Nanobody mutations against an Alistipes DNA methyltransferase

The target is an adenine-specific, site-specific DNA methyltransferase from Alistipes: MAKIQLPAEFKGFSEKFDALAYGQDASRVFDDMLAYIVDLFSFDNPWEPHGRYKDPEIRKRFFELFQEIVLLMNKKICDDREWYDPFGNLYQTQIASHARRANAGQFFTPEHIVDLMVSINGEGRELTGKGLNFGDPACGSGRFLIAAHAKFPGNYCCGEDIDRTCALMTVCNFILHGVNGEVIWHDSLMPTKERFYGAWRVCPRPDLMGCPQVSKMEWEDTLCYAVWQGCLEKHQRETPENSTSESAPQQIVQLNLF

The starting binder is a nanobody: QLQLQESGPGLVKPSETLSLTCTVSGGSISDSLYLWGWIRQPPGKGLEWIGHILGPRLKFYNPSLENRVTISVDTSKNQFSLKLSSVTAADTAVYYCARSHFAGGSSLHRGQGTLVTVSS

The two are predicted to dock like this:
Amino acid sequence: MAKIQLPAEFKGFSEKFDALAYGQDASRVFDDMLAYIVDLFSFDNPWEPHGRYKDPEIRKRFFELFQEIVLLMNKKICDDREWYDPFGNLYQTQIASHARRANAGQFFTPEHIVDLMVSINGEGRELTGKGLNFGDPACGSGRFLIAAHAKFPGNYCCGEDIDRTCALMTVCNFILHGVNGEVIWHDSLMPTKERFYGAWRVCPRPDLMGCPQVSKMEWEDTLCYAVWQGCLEKHQRETPENSTSESAPQQIVQLNLF
Amino acid sequence: QLQLQESGPGLVKPSETLSLTCTVSGGSISDSLYLWGWIRQPPGKGLEWIGHILGPRLKFYNPSLENRVTISVDTSKNQFSLKLSSVTAADTAVYYCARSHFAGGSSLHRGQGTLVTVSS
Repeated sequence: MAKIQLPAEFKGFSEKFDALAYGQDASRVFDDMLAYIVDLFSFDNPWEPHGRYKDPEIRKRFFELFQEIVLLMNKKICDDREWYDPFGNLYQTQIASHARRANAGQFFTPEHIVDLMVSINGEGRELTGKGLNFGDPACGSGRFLIAAHAKFPGNYCCGEDIDRTCALMTVCNFILHGVNGEVIWHDSLMPTKERFYGAWRVCPRPDLMGCPQVSKMEWEDTLCYAVWQGCLEKHQRETPENSTSESAPQQIVQLNLF
Repeated sequence: QLQLQESGPGLVKPSETLSLTCTVSGGSISDSLYLWGWIRQPPGKGLEWIGHILGPRLKFYNPSLENRVTISVDTSKNQFSLKLSSVTAADTAVYYCARSHFAGGSSLHRGQGTLVTVSS
């Protein structure tokens, strides 16, 4: 396979990434970067690379990589598109092999198709600030959710993916786009505690001047669990009635990929 | 030395749009290490975050105000602005522009503040 030409705007990231990944599995380093970003906003769970790096300044190296991502975001965000997925794009061009990743479903929808799909699903509706739940049960890097957030802010986003790298990319995209939401790493076709591998809440903190805060969620705290419990309650009762706020089902507006 | 200066009308009529500008000197609003944004303090109440930018194009808004808030950036003048639409008396407050570290730091810098009164 011929080498894919690197877009000029990726140069700053790629130089720092390649230096950091020297002598390492690049896919592992990418996952470590995602975990670093998540932990940078977790406050109580410092990132620990478990001895994979010898550089005593390793946290500084990963922070510099995060800074390159913020710079890339600022180059790519514009008035015509108020969202950009740096993680999906960098993953596809820098990390994933063409044939193997494409067959595994790691192809991320092009940005203009994502924008079209969000416009079609929202056409004729005023969705901004409604407190709706936008769901994507196979979110990939979270492109549909961050695009939906950009077009219809003031709602809650729930991303689900069985792939850990995709779940973490979605968390990182929520951080960088100021999304209020959660990401669930599980098999969405088998939504049980036994198939739950983790979940993250992303919350822009008003008391921290809007800085996002990430916290881990237990299965019972997730939207998926709450929706499932609400479906069981509704099925068991023939007449709707007022419910307690803790157990009430939540409505999800899903954005279909097709 | 970093300086933040608020400017704009101090009186706004109900249902109209409140508009303020922050002029920054001694720092760059394109600096991606910092959040640049707006906070306010209604009379007798605590500080409320309105919104911020991270670099000139990443924008974050308080969800309770999101339908009414726009932050605009003019990097050539090193300025960012606030527009708050459909104001009511509840929007009367002292408004500050401010800078903070993105990862939550102790280096909050803010201007002197400007009182905006919403009154007919």

The site runs from a target helix bearing F63, V70 and N74, across F41 and L176, to a loop around M209. The binder lays CDR1 and CDR2 along the helix, sets CDR3 residue F102 among hydrophobic side chains, and covers the loop with framework W49. Numbering is sequential along each chain, not by an antibody scheme. All structures and binding effects here are computed, not measured. Each mutant is built on and compared with the incumbent, the best design so far.

The first mutant is G55L+G104R+S106L. Binder G55 grazes target N74, G104 grazes target C211, and S106 has no stable partner. Predicted binding is reduced. R104 forms a salt bridge with target D39, but binder S32 and N67 lose their contacts. Leucine may distort CDR2 where glycine allows an unusual backbone turn.

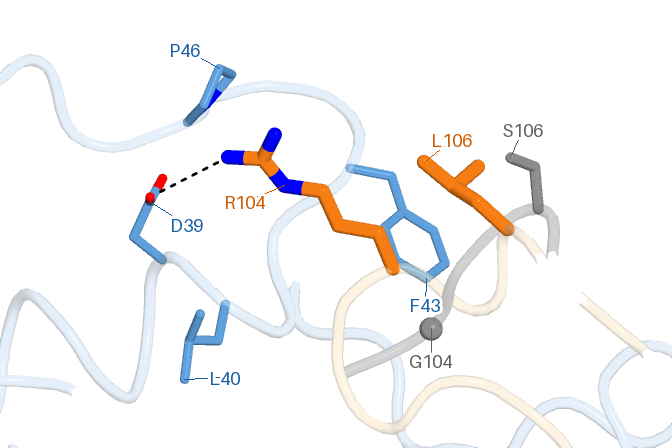
G104R and S106L near target D39, L40 and F43, with the old binder overlaid on the new pose, old side chains gray, new ones orange and target residues blue. These views use one predicted model apiece and draw its polar contacts as dashes; the text counts only contacts that most of the models share.

In L33I+L35N+G55L+F60Y, the old L33 rests on target F63 and F60 on target L176, H177 and G178, while L35 and G55 make glancing contacts. The set is predicted to weaken binding greatly. No reliable pose emerges, so contacts cannot explain why.

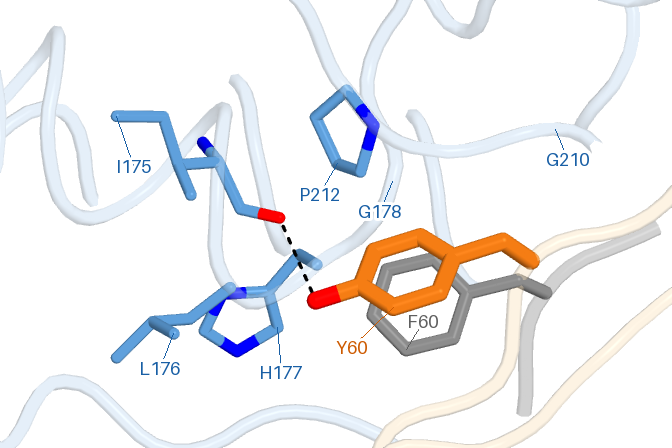
F60Y beside target L176, H177 and G178.

S32I+P56S+F102M alters all three CDRs. S32 touches target V70, P56 target N74, and F102 target F41, F66, L176 and P212. Predicted binding is reduced. I32 covers more helix, but M102 holds only target F63 and F66, and binder L54 loses its backbone hydrogen bond to target N74. Those losses may outweigh the gain.

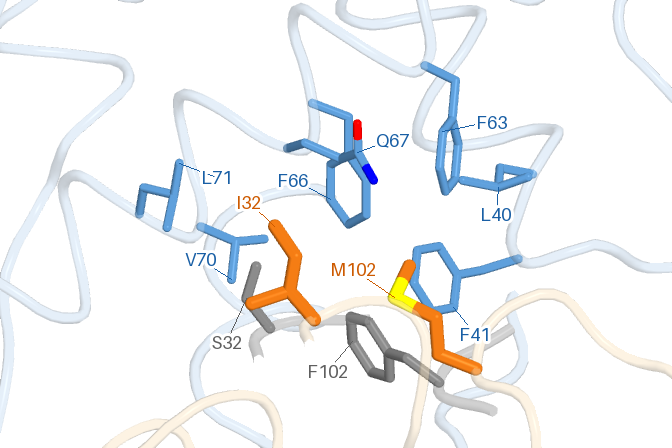
F102M and S32I with target F41, F63, F66 and V70.

G37F+L54M+F60S replaces a glycine skimming target M209, a leucine on target V70, and the ring over target L176 to G178. The mutations are predicted to impair binding severely. The binder cannot be placed with confidence; crowding at 37 and lost packing at 60 are both plausible.

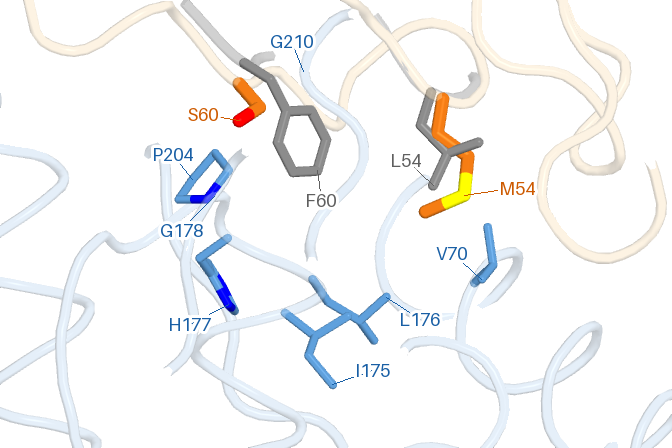
F60S and L54M with target V70, L176 and H177.

Next comes S32I+P56T+F102L+G104K, changing the contacts with target V70, N74 and the F41 patch, plus the glycine near target C211. It is predicted to weaken binding. L102 keeps target F41 and F66 but not L176 or P212, and K104 merely brushes target F43. The lysine seems to offer little in return for the lost ring.

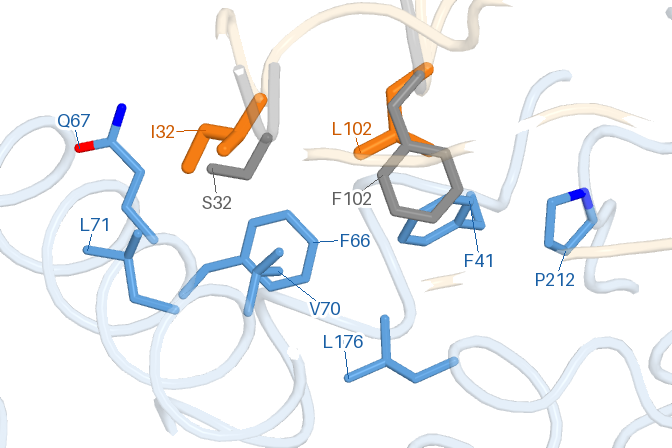
F102L and S32I with target F41, F66 and V70.

R99L changes a CDR3 arginine that scarcely reaches target M209. Predicted binding is reduced. Leucine makes the same marginal contact, so the interface offers no explanation.

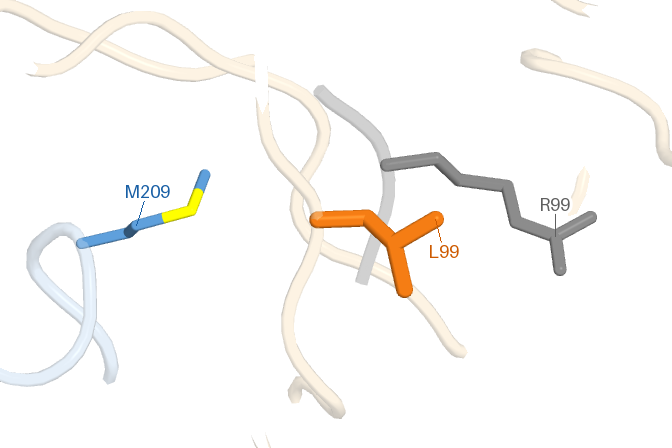
R99L beside target M209.

S32F+L33I+F102L replaces residues lying on target V70, F63 and the F41 patch, respectively. Predicted binding is sharply reduced, and there is no trustworthy pose to inspect. L33I has now appeared in two such mutants, which makes it suspect without isolating it.

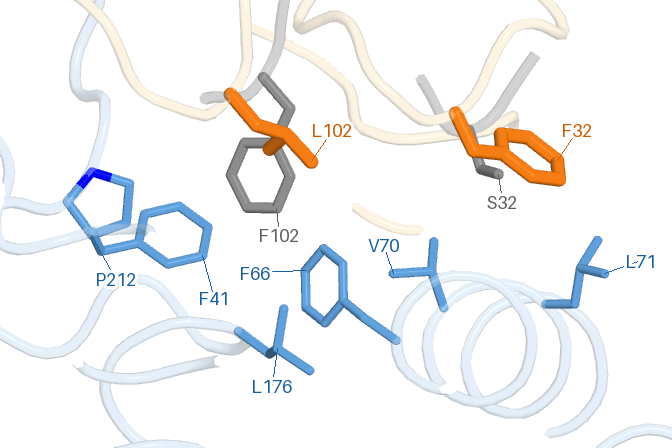
F102L and S32F with target F41, F66, V70 and L71.

F102M+A103V+G104R rewrites a CDR3 stretch where F102 is well packed, A103 has no lasting contact and G104 grazes target C211. The combination is predicted to improve binding and becomes the incumbent. M102 retains target F41 and F66, and V103 reaches target L40. R104 pairs with target D39, hydrogen bonds to the backbone of D39 and S42, and lies against F43. F102M and G104R each appeared in losing mutants, so the gain probably depends on their company, here a continuous run of contacts.

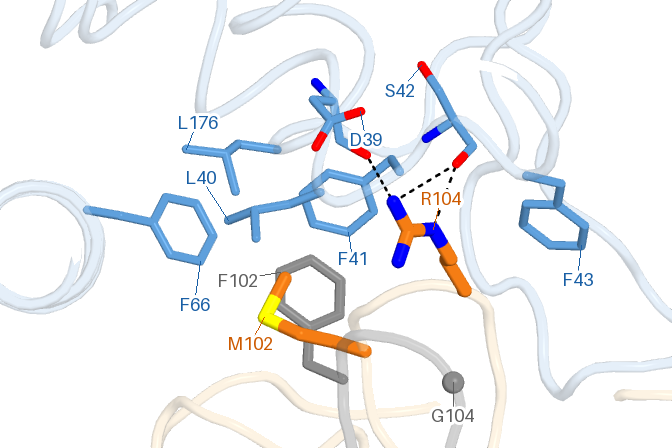
F102M and G104R with target D39, F41, S42, F43 and F66.

S100I replaces a CDR3 serine resting on target M209. Predicted binding is improved, and the mutation is kept. Isoleucine spans target L208 and M209, and binder framework I39 now meets M209 too. A branched hydrocarbon likely suits this greasy loop better than a small hydroxyl.

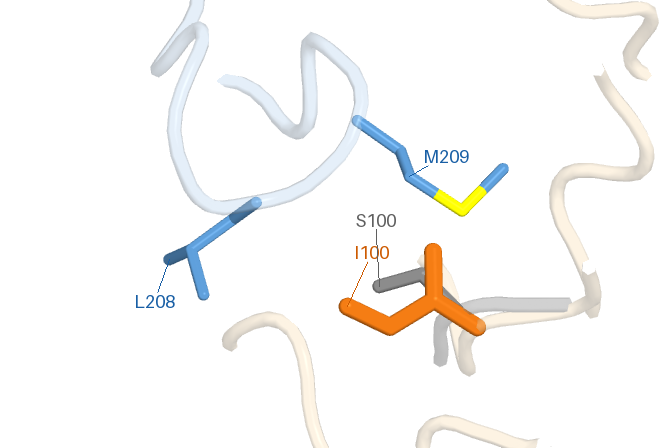
S100I beside target L208 and M209.

In L33K+R104Y+L108K, the outgoing L33 lies on target F63, R104 bonds to the target backbone around L40, and L108 skims target M209. The trio is predicted to impair binding greatly. Y104 touches target F43 and L208 without those hydrogen bonds, while K33 and K108 sit on target F63 and L208. Charges against hydrophobic surface probably contribute to the cost.

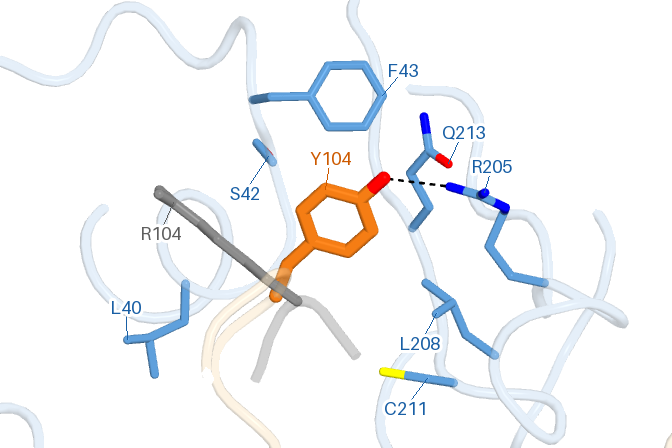
R104Y with target L40, S42, F43 and L208.

S32L+L58I+F60H+H101Y changes S32 on target V70, L58 on target M73, N74 and I77, F60 over target L176 to G178, and H101 near target C211. It is predicted to strengthen binding, and all four mutations carry forward. L32 adds target L71, I58 gives up target I77, and Y101 stays peripheral. H60 hydrogen bonds to the backbone of target L176 and H177. A polar ring may suit that exposed backbone, though no mutation is tested alone.

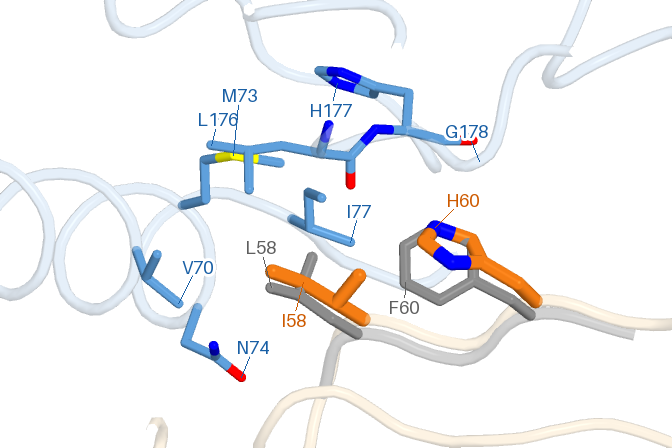
L58I and F60H with target M73, N74, L176 and H177.

L35W+M102I+R104Y replaces a leucine on target C211, the methionine on target F41 and F66, and the arginine paired with target D39. Predicted binding is essentially unchanged, so the incumbent stays. W35 adds target F41 and P212, I102 trades target F41 for F63, and Y104 loses the polar contacts. Extra packing may offset the missing arginine.

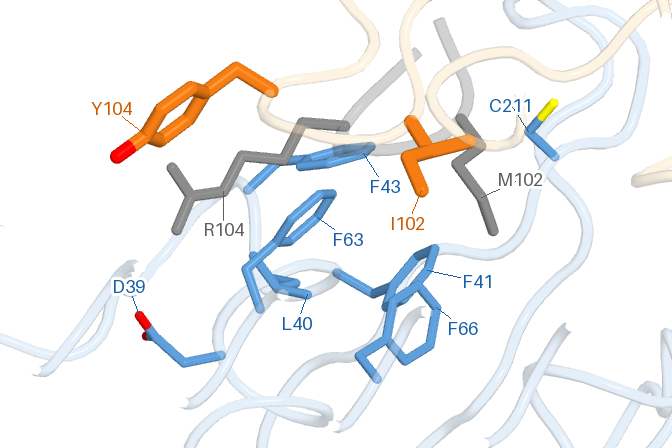
R104Y and M102I with target D39, F41, F43 and F66.

With L35Y+G37E+R57V+R104F, the residues replaced are L35 on target C211, G37 near target M209, R57 bonded to the backbone of target K75 and I77, and R104 at target D39. Predicted binding is greatly reduced. Both arginines' side-chain hydrogen bonds vanish, and E37 presses an acid against target M209. Any of these could be costly.

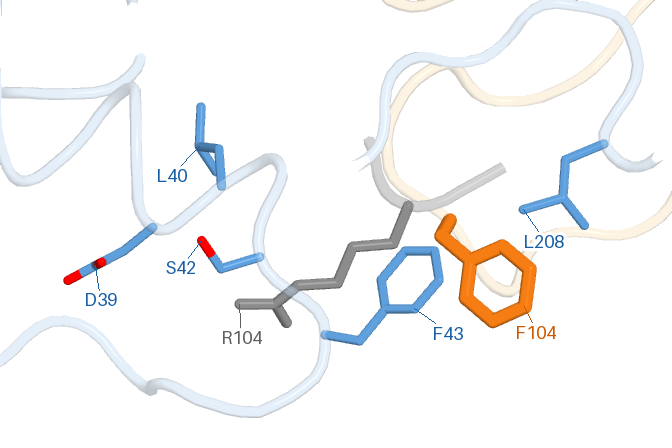
R104F with target D39, F43 and L208.

R99V again changes the arginine at the edge of target M209. Predicted binding is about the same, and the mutation is not kept. Valine is equally marginal there, and the contacts do not explain why it is tolerated when leucine, on an earlier incumbent, was not.

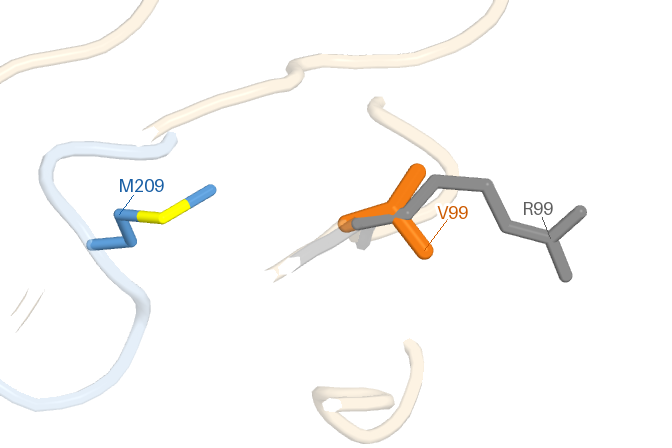
R99V beside target M209.

I58Y enlarges a CDR2 residue sitting on target M73 and N74. It is predicted to weaken binding. Tyrosine reaches target L176 and H177 and bonds to the L176 backbone, but binder H60 loses its hydrogen bond to target H177, and binder W49 its bond to target M209. The larger ring apparently gains contacts at other residues' expense.

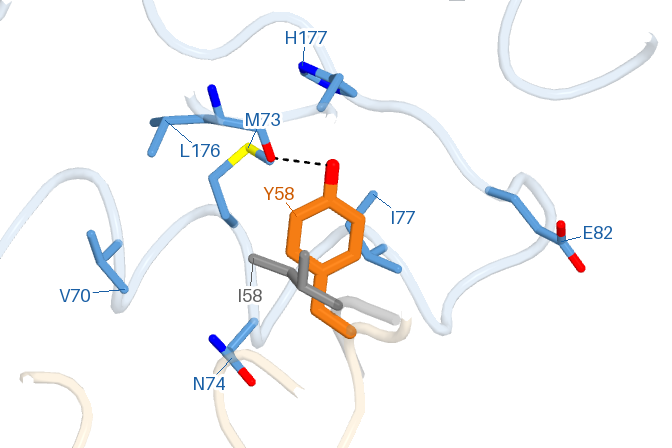
I58Y with target M73, I77, L176 and H177.

The best design carries S32L+L58I+F60H+S100I+H101Y+F102M+A103V+G104R. It has a confidently modelled interface and is predicted to bind far better than the start: QLQLQESGPGLVKPSETLSLTCTVSGGSISDLLYLWGWIRQPPGKGLEWIGHILGPRIKHYNPSLENRVTISVDTSKNQFSLKLSSVTAADTAVYYCARIYMVRGSSLHRGQGTLVTVSS

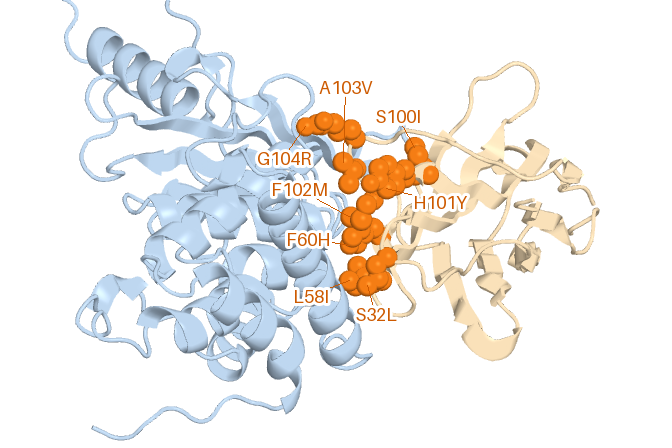
The final complex, with the target pale blue, the binder pale orange and side chains that differ from the start as orange spheres.

The predictions favor a binder that combines hydrophobic packing with hydrogen bonds to the target's backbone. Binder leucines 32, 33 and 54 and a modest aliphatic residue at 58 line the target helix. W49 and I100 cover the target's M209 loop, I100 being the only gain shown in isolation, while M102 and V103 meet target L40, F41 and F66. The main polar contacts come from binder H52, R57, H60 and R104. That last arginine also pairs with target D39, although one mutant dispenses with it at no net predicted cost.

The predictions disfavor tyrosine at binder position 58 and leucine at 99. Less certainly, since these came in combinations, they argue against putting charge on target F63, L208 or M209, replacing binder L33, or enlarging binder glycines 37 and 55.